# Improving a nanobody against the eIF-4F 25 kDa subunit, change by change

Target, the eIF-4F 25 kDa subunit (eIF4E) from Bilateria: MSVEDQKLQENSVEKNISADMIMKHPLQNVWSLWFYKNDRSKSWEENLTEIASFDTVEDFWALYNHIEIVGKLPPGCDYALFKQDIKPMWEDERNKRGGRWLINLQKYHRNPDLNTCWLEILLCMIGEAFDDYGENVCGAVVQVRGKIDRLALWTSDVENKGAIMKIGEILKERLHLHPRNGMIAYEPHAK
Starting nanobody: QVQLQESGGGLVQAGDSLRLSCAASGRTFGIIGMGWFRQAPGKEREFVAASFDTPMYADSVKGRFTISRNNAKNTVYLQMNSLKPEDTAVYYCVALAAEGRRGGLVPILYAYWGQGTQVTVSS

Backbone model:
Amino acid sequence: MSVEDQKLQENSVEKNISADMIMKHPLQNVWSLWFYKNDRSKSWEENLTEIASFDTVEDFWALYNHIEIVGKLPPGCDYALFKQDIKPMWEDERNKRGGRWLINLQKYHRNPDLNTCWLEILLCMIGEAFDDYGENVCGAVVQVRGKIDRLALWTSDVENKGAIMKIGEILKERLHLHPRNGMIAYEPHAK
Amino acid sequence: QVQLQESGGGLVQAGDSLRLSCAASGRTFGIIGMGWFRQAPGKEREFVAASFDTPMYADSVKGRFTISRNNAKNTVYLQMNSLKPEDTAVYYCVALAAEGRRGGLVPILYAYWGQGTQVTVSS
Repeated sequence: MSVEDQKLQENSVEKNISADMIMKHPLQNVWSLWFYKNDRSKSWEENLTEIASFDTVEDFWALYNHIEIVGKLPPGCDYALFKQDIKPMWEDERNKRGGRWLINLQKYHRNPDLNTCWLEILLCMIGEAFDDYGENVCGAVVQVRGKIDRLALWTSDVENKGAIMKIGEILKERLHLHPRNGMIAYEPHAK
Repeated sequence: QVQLQESGGGLVQAGDSLRLSCAASGRTFGIIGMGWFRQAPGKEREFVAASFDTPMYADSVKGRFTISRNNAKNTVYLQMNSLKPEDTAVYYCVALAAEGRRGGLVPILYAYWGQGTQVTVSS
């Protein structure tokens, strides 16, 4: 091996390691985190707040670690993570003809745990775990209530049965859900 | 594809110090960052510290805990000083990893968790 070849090999390795260590890891989409607090003295719109947007793994993690863990939220509060151009409401053009994979979790700490499940859904979305079907993903919502908490992954088109089914399969796998109990089901937004 | 093993837990008295270690093995080249969560009996798992581009800490541990990382050993450490009874918990190591996919440019993200190590702080 020539001196030039050895030098090039060493520089290539050092460059790759250095680049990974100092550069933020971009996400494919820009995501916005929303918070909802049910205050009966306020309108629905007044109760919904866009907290922050991010487009890197590092900025996601900084945000996630900074906000209150979902399991500690008071009943009546929601978090939502949606693609930047999609509002977390049914009236948004990307949501109008869509639906959601809905997961109901009972409060007495059954498997899976709410916090773990929410983080896995977030990682699936921002890390594009749904491959080509990810274009049909709009966002996700977690709703903290008194007895049953709800997690939902929103998709854009109820007529795209193939995308719906593949997204659901990946979710069930990542969340270690067994179909036996009917814990997870798909629902159109419009009824 | 990433396995995490915590060590260094134990029983100590309030005011004592303890150092946790977490060694990562398997496909560690994709690890973007590592950190610690904890879970006290009957409570939700909560964030403690993370070592990514900059270290991060929960407010309850700032100034008392220090996170550090040895990339050559794929190991993260949590130095816990001035321990209080409310620090009693199982401490879980977490690694956030990006793994390649077939034909894809955007890596898939996974959170890997260790089995936990018990820290008990008596008054």

The site on the target centers on helix residues V57, W61, L123, I126 and G127, a largely greasy patch. Around it lie a loop (H25, P26, L27, Q28), a second loop (E128, A129, D131), and polar or charged residues such as E58, K72, N115 and R174. eIF4E is the protein that recognizes the mRNA cap.

In the starting nanobody, CDR3 did most of the work. L96 sat against the target's W61 and L123, while L109 reached V57, L123, I126 and G127. I32 in CDR1, F52 and M56 in CDR2, and framework residues F37, E44, E46 and F47 filled in the edges.

Everything here, structures and binding effects alike, is a computer prediction; nothing was measured. Residues are numbered sequentially along each chain. "The parent" is the best design so far, and only a variant predicted to beat it takes its place.

## 1. L96Q

L96Q, a single CDR3 change, was predicted to bind far more weakly than the parent. L96 had rested against the target's W61 and L123. The model could not place the variant reliably, so Q96's own contacts are unknown. Probably a polar amide was a poor replacement for a greasy side chain between two greasy residues.

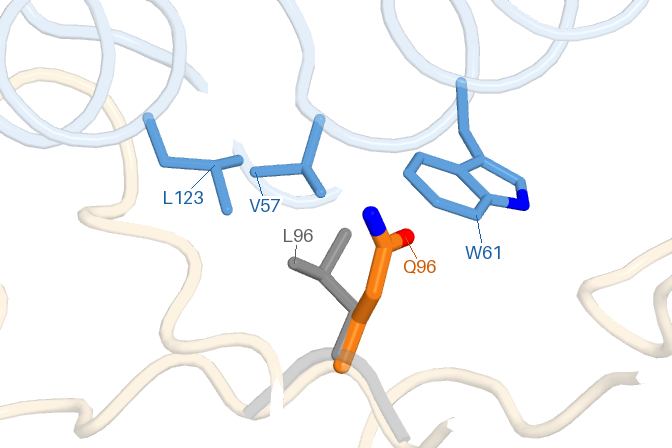
L96Q laid onto the earlier design's pose, with the target's V57, W61 and L123; old side chain gray, new one orange, target residues blue. Only one of the repeated predictions is pictured each time, with dashes for its possible hydrogen bonds; the description keeps to bonds found in a majority of the models.

## 2. A50I, F52A, R101K

With A50I and F52A in CDR2 and R101K in CDR3, the variant was expected to bind far more weakly than the parent. A50 had only grazed the target's W61 and N65, F52 had covered W61, and R101 had no steady partner. No dependable placement emerged. The loss of F52's aromatic ring is a plausible cause, but the three changes were not separated.

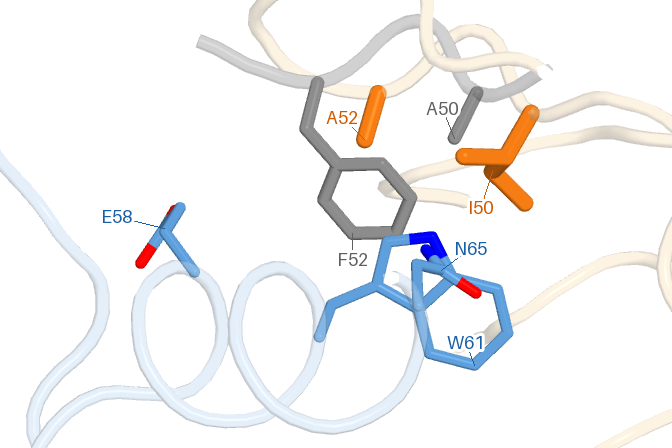
A50I and F52A, with the target's E58, W61 and N65.

## 3. I32F, L96F, L109V

This variant, which combined I32F, L96F and L109V, was modelled as a far weaker binder than the parent. I32 had touched the target's H25 and V57, L96 had touched W61 and L123, and L109 had spanned V57, L123, I126 and G127 while its backbone hydrogen-bonded to R174. All three replacements were still hydrophobic, so a change of size may have upset the fit. The new contacts could not be trusted, and no single change can be blamed.

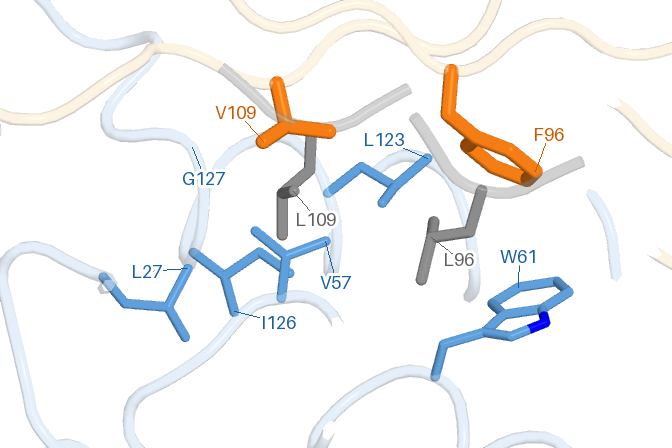
L96F and L109V, with the target's L27, V57, W61, L123, I126 and G127.

## 4. R101D, A111N

R101D and A111N, both in CDR3, together gave predicted binding far weaker than the parent's. R101 had made no lasting contact, and A111 had lightly brushed the target's L119, E120 and L123. The pose was too uncertain to read. One possibility is that polar N111 suited the greasy L119 and L123 poorly, though R101D may have contributed.

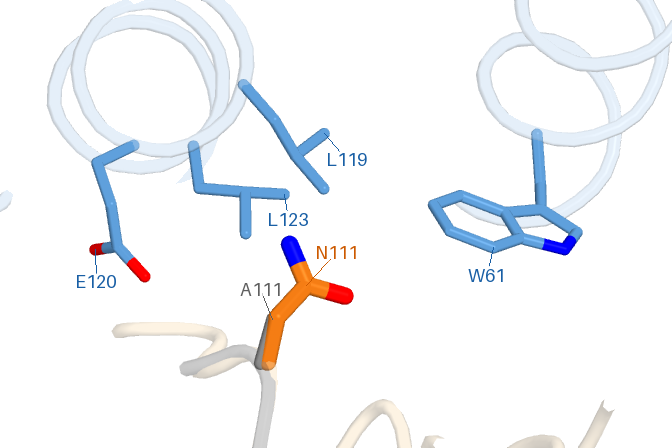
A111N laid onto the earlier design's pose, with the target's W61, L119, E120 and L123.

## 5. F52Y, R101N

F52Y in CDR2 came with R101N in CDR3, and the pair was predicted to bind much more weakly than the parent. F52 had lain against the target's W61, and tyrosine keeps the ring but adds a hydroxyl. R101 again had no steady contact to lose. The contacts do not explain so large a drop, and the variant's pose was unreliable.

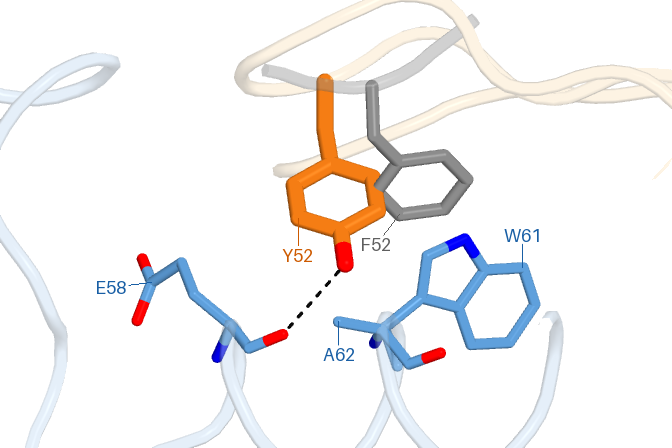
F52Y, with the target's E58, W61 and A62.

## 6. L105P, I108N

Carrying L105P and I108N in CDR3, this variant was predicted to bind more tightly than the parent, and it became the new parent. L105 had touched nothing steadily, whereas P105 met the target's Q28. I108 had leaned on A129; N108 instead formed a backbone-to-backbone hydrogen bond with G127. F52 also gained contact with E58, while E46 lost its salt bridge with K72 and V106 moved off Q28. The new contacts at the tip of CDR3 may have outweighed those losses, but the two changes share the credit.

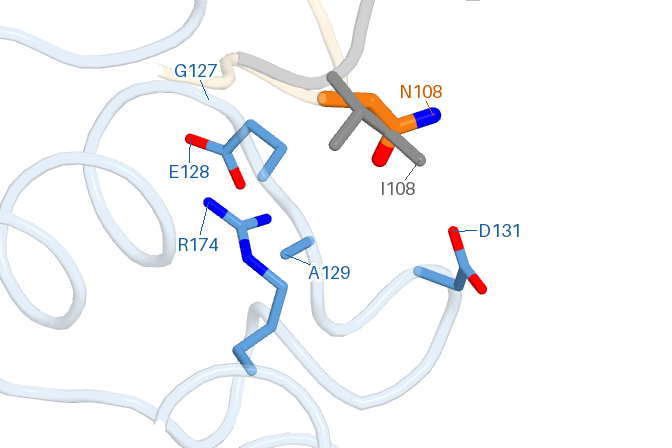
I108N, with the target's G127, E128, A129, D131 and R174.

## 7. I32T, F52D, Y110R

I32T, F52D and Y110R spanned all three CDRs, and the result was predicted to bind far more weakly than the parent. I32 had touched the target's H25 and V57, F52 had touched E58 and W61, and Y110 had touched R174. No pose could be trusted. Charge offers a likely reason: D52 would sit near acidic E58, and R110 near basic R174.

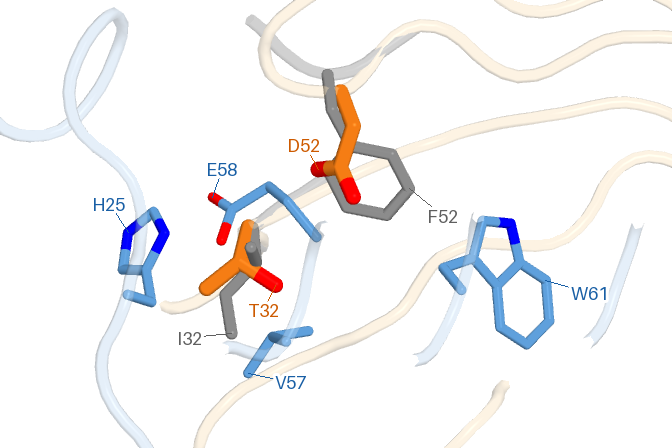
I32T and F52D laid onto the earlier design's pose, with the target's H25, V57, E58 and W61.

## 8. D53E, L109F

Pairing D53E in CDR2 with L109F in CDR3 produced a variant computed to bind far more weakly than the parent. Residue 53 swapped a contact with the target's I22 for one with K24. L109 had covered V57, L123, I126 and G127, but F109 covered only L27 and V57, with a backbone-to-backbone hydrogen bond to G127. The whole pose shifted, and L96 lost W61 and L123. The bulkier F109 may not have fitted where leucine had, although D53E was not tested apart.

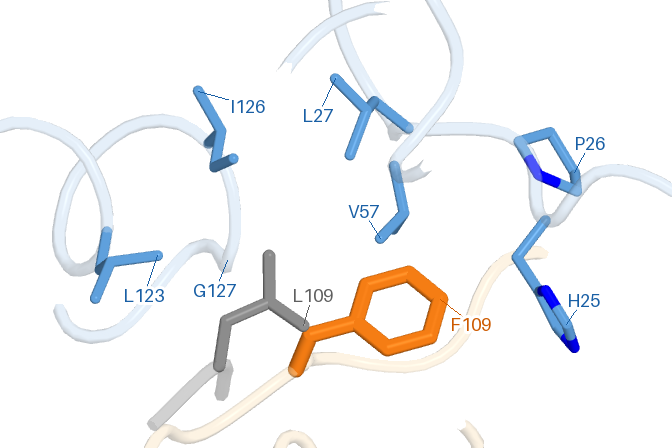
L109F, with the target's H25, P26, L27, V57, L123, I126 and G127.

## 9. P105Y

P105Y, made alone, was predicted to bind more tightly than the parent and replaced it. P105 had met only the target's Q28; Y105 reached P26, L27 and Q28. The larger aromatic side chain probably covered more of this loop, and here the predicted gain belongs to one change.

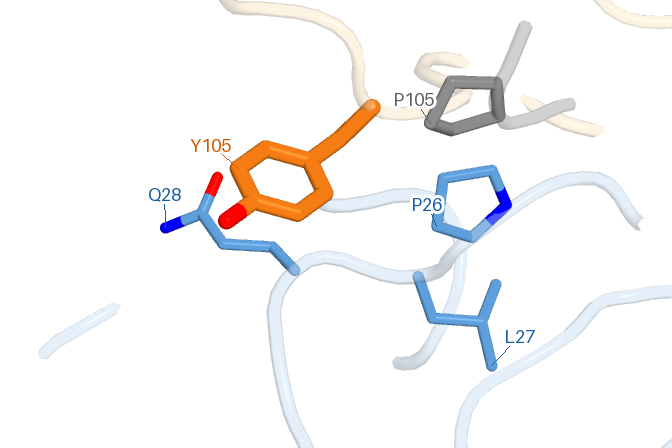
P105Y, with the target's P26, L27 and Q28.

## 10. R101H, A111L

The CDR3 changes R101H and A111L were together predicted to bind more weakly than the parent. H101, like R101, found no steady partner. L111 pressed more firmly on the target's L119 and L123 than A111 had, yet the pose shifted: E44 left G71 and K72, and D53 left E58. The extra bulk at 111 may have cost more at the edges than it gained.

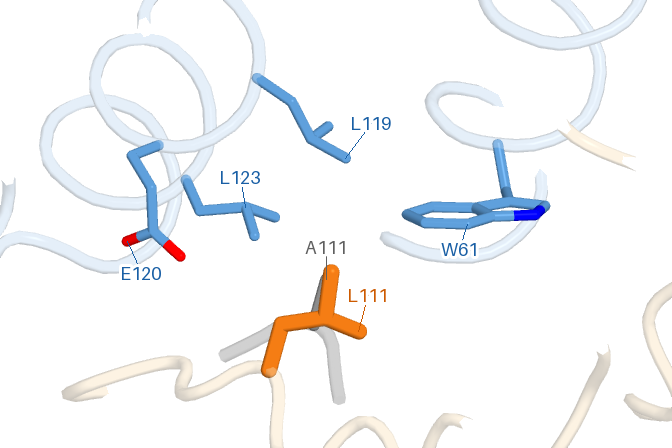
A111L, with the target's W61, L119, E120 and L123.

## 11. I32L

I32L, a single CDR1 change, was predicted to bind about as tightly as the parent, which stayed in place. Both side chains touched the target's H25 and V57. Isoleucine and leucine are similar in size and greasiness, which probably explains the tie.

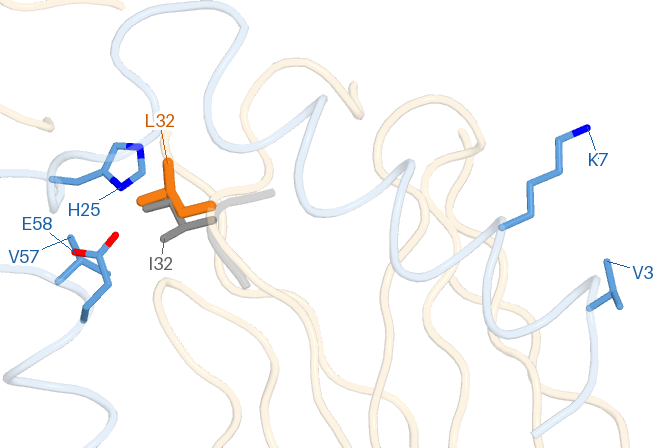
I32L, with the target's V3, K7, H25, V57 and E58.

## 12. F52L, Y105F

F52L in CDR2 and Y105F in CDR3 made a variant predicted to bind far more weakly than the parent. L52 kept F52's contacts with the target's E58 and W61. F105, however, merely skimmed Q28, where Y105 had held P26, L27 and Q28. The pose shifted too, costing F37 its contact with W61 and V106 its links to H25 and P26. Losing the tyrosine's hydroxyl may have mattered, but F52L was present as well.

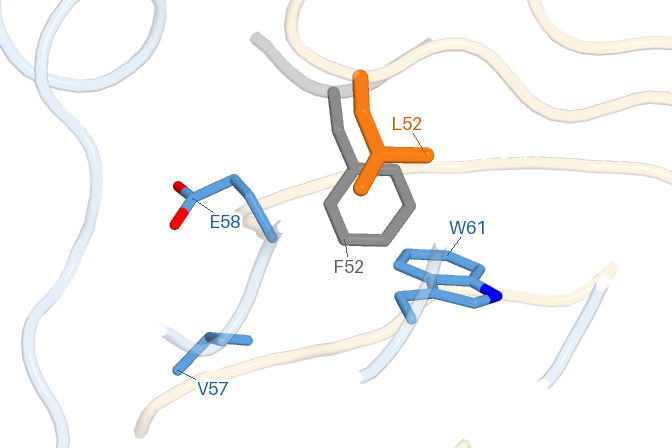
F52L, with the target's V57, E58 and W61.

## 13. G100R, V106T, P107S

Bringing together G100R, V106T and P107S in CDR3, this variant was predicted to bind more tightly than the parent and took over from it. R100 formed a salt bridge with the target's D131, where G100 had made no steady contact. T106 gave up V106's contact with H25 but kept V57 and the backbone-to-backbone hydrogen bond with P26, and its side chain added a bond to P26's backbone. S107's side chain hydrogen-bonded to the backbone of G127, which P107 had only skirted. The added polar contacts may explain the gain, but not which change supplied it.

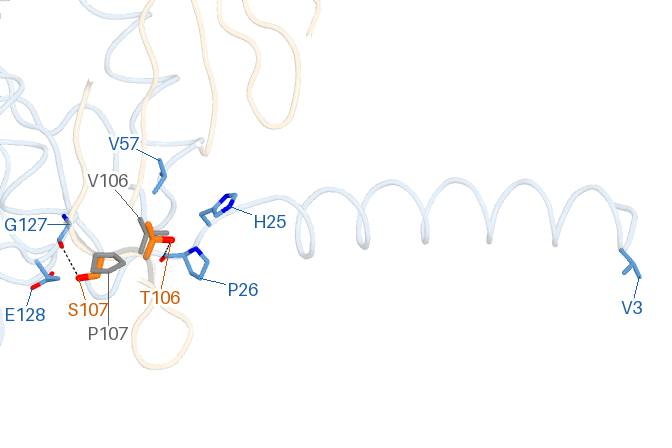
V106T and P107S, with the target's V3, H25, P26, V57, G127 and E128.

## 14. D53S, Y105P, S107P

D53S in CDR2, with Y105P and S107P in CDR3, was predicted to bind far more weakly than the parent. S53 had only slight contact with the target's I22 and E58, P105 lost the P26, L27 and Q28 surface, and P107 lost the hydrogen bond to G127. R100's salt bridge with D131 and T106's hydrogen bonds to P26 vanished as well. Proline can offer neither tyrosine's ring nor serine's hydroxyl, a likely part of the loss.

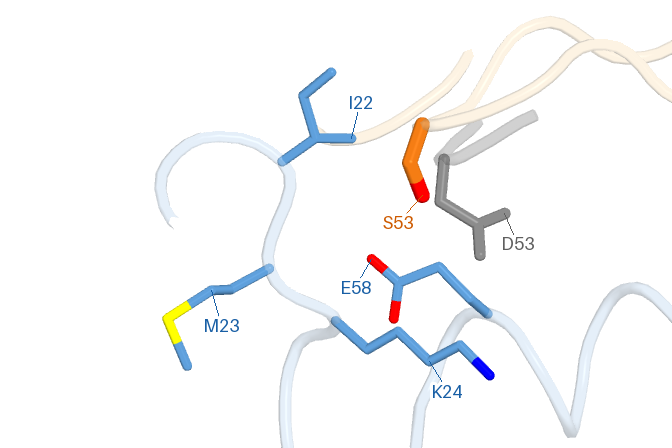
D53S, with the target's I22, M23, K24 and E58.

## 15. S107L, N108Q

The neighboring changes S107L and N108Q gave a variant predicted to bind far more weakly than the parent. L107 lacked S107's hydrogen bond to the target's G127. Q108 touched A129 but lost the backbone-to-backbone bond that N108 had made with G127. E46 regained its salt bridge with K72, while R100 lost the one with D131. Leucine cannot hydrogen-bond through its side chain, which may account for some of the drop.

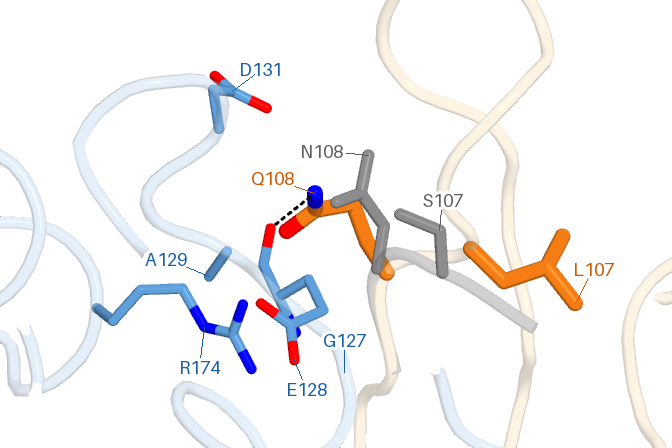
S107L and N108Q, with the target's G127, E128, A129, D131 and R174.

## 16. I32Y, G104R, T106L

I32Y in CDR1, joined by G104R and T106L in CDR3, was modelled as a weaker binder than the parent. Y32 kept the target's H25 but lost V57. R104 settled against P26, which G104 had scarcely met. L106 touched H25 and V57 but lost both of T106's hydrogen bonds to P26, and S107 lost its bond to G127. More greasy contact at 106 apparently did not make up for the lost polar ones.

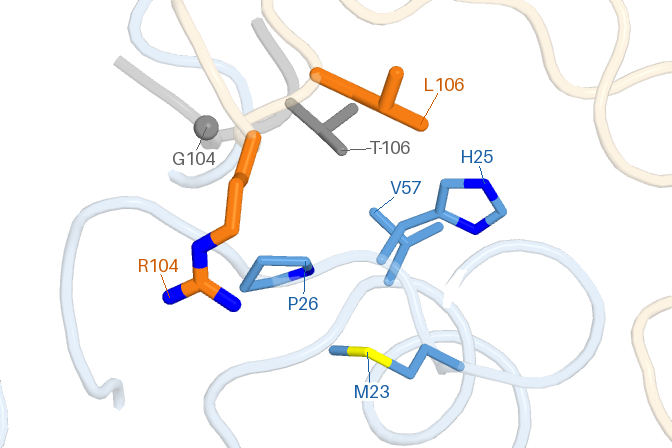
G104R and T106L, with the target's M23, H25, P26 and V57.

## 17. R100S, T106I

R100S and T106I, both in CDR3, left predicted binding about the same as the parent's, so the parent remained. S100 lost the salt bridge with the target's D131. I106 lost the side-chain hydrogen bond to P26 but kept the backbone one and regained H25. S107's bond to G127 also disappeared. The greasy contact may have offset the lost polar ones, so none of those looks indispensable by itself.

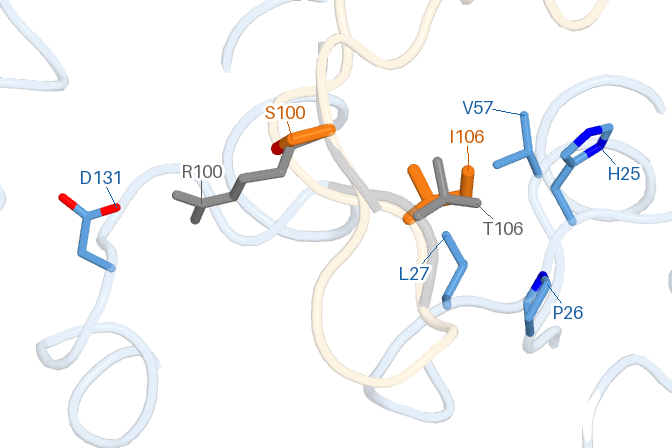
R100S and T106I, with the target's H25, P26, L27, V57 and D131.

## The overall best

The best design was the variant from section 13. It differs from the start by G100R, L105Y, V106T, P107S and I108N, and is predicted to bind far more tightly than the starting nanobody.

Final nanobody: QVQLQESGGGLVQAGDSLRLSCAASGRTFGIIGMGWFRQAPGKEREFVAASFDTPMYADSVKGRFTISRNNAKNTVYLQMNSLKPEDTAVYYCVALAAERRRGGYTSNLYAYWGQGTQVTVSS

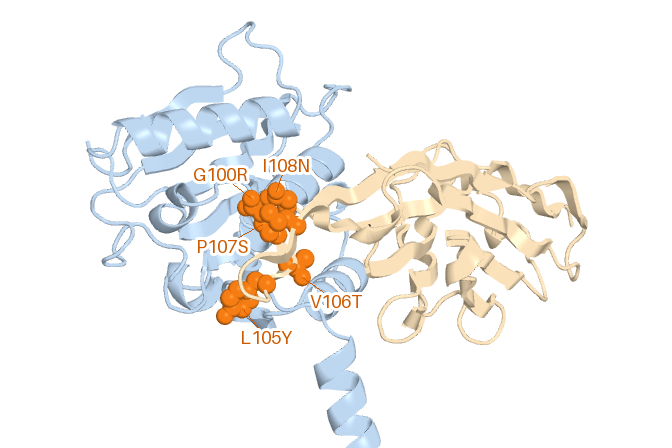
The whole final complex, target pale blue and binder pale orange, with the side chains that differ from the start as orange spheres.

## What this target wants from a binder

The predictions favor a greasy core with a well-fitted CDR3 tip. At binder position 96, keep leucine against the target's W61 and L123; glutamine alone was enough to spoil the prediction. Leucine also looks best at 109, where valine and phenylalanine both appeared in much weaker variants, though never alone. At 32, isoleucine and leucine are interchangeable, while phenylalanine, threonine and tyrosine appeared only in weaker combinations. Phenylalanine is the safe choice at 52, and an acid there, close to E58, is best avoided.

Facing the target's P26 to Q28 loop, tyrosine at 105 has the clearest support, since it improved on proline by itself. Near G127, serine at 107 and asparagine at 108 belong to the best design, but their separate worth is untested. Threonine at 106 and arginine at 100 are reasonable but replaceable, as isoleucine and serine together did about as well.

Avoid placing a positive charge at 110, beside R174, and be wary of enlarging A111. Leave R101 alone too: it makes no steady contact, yet every variant that changed it was predicted to be weaker, always alongside other changes, so its role remains open.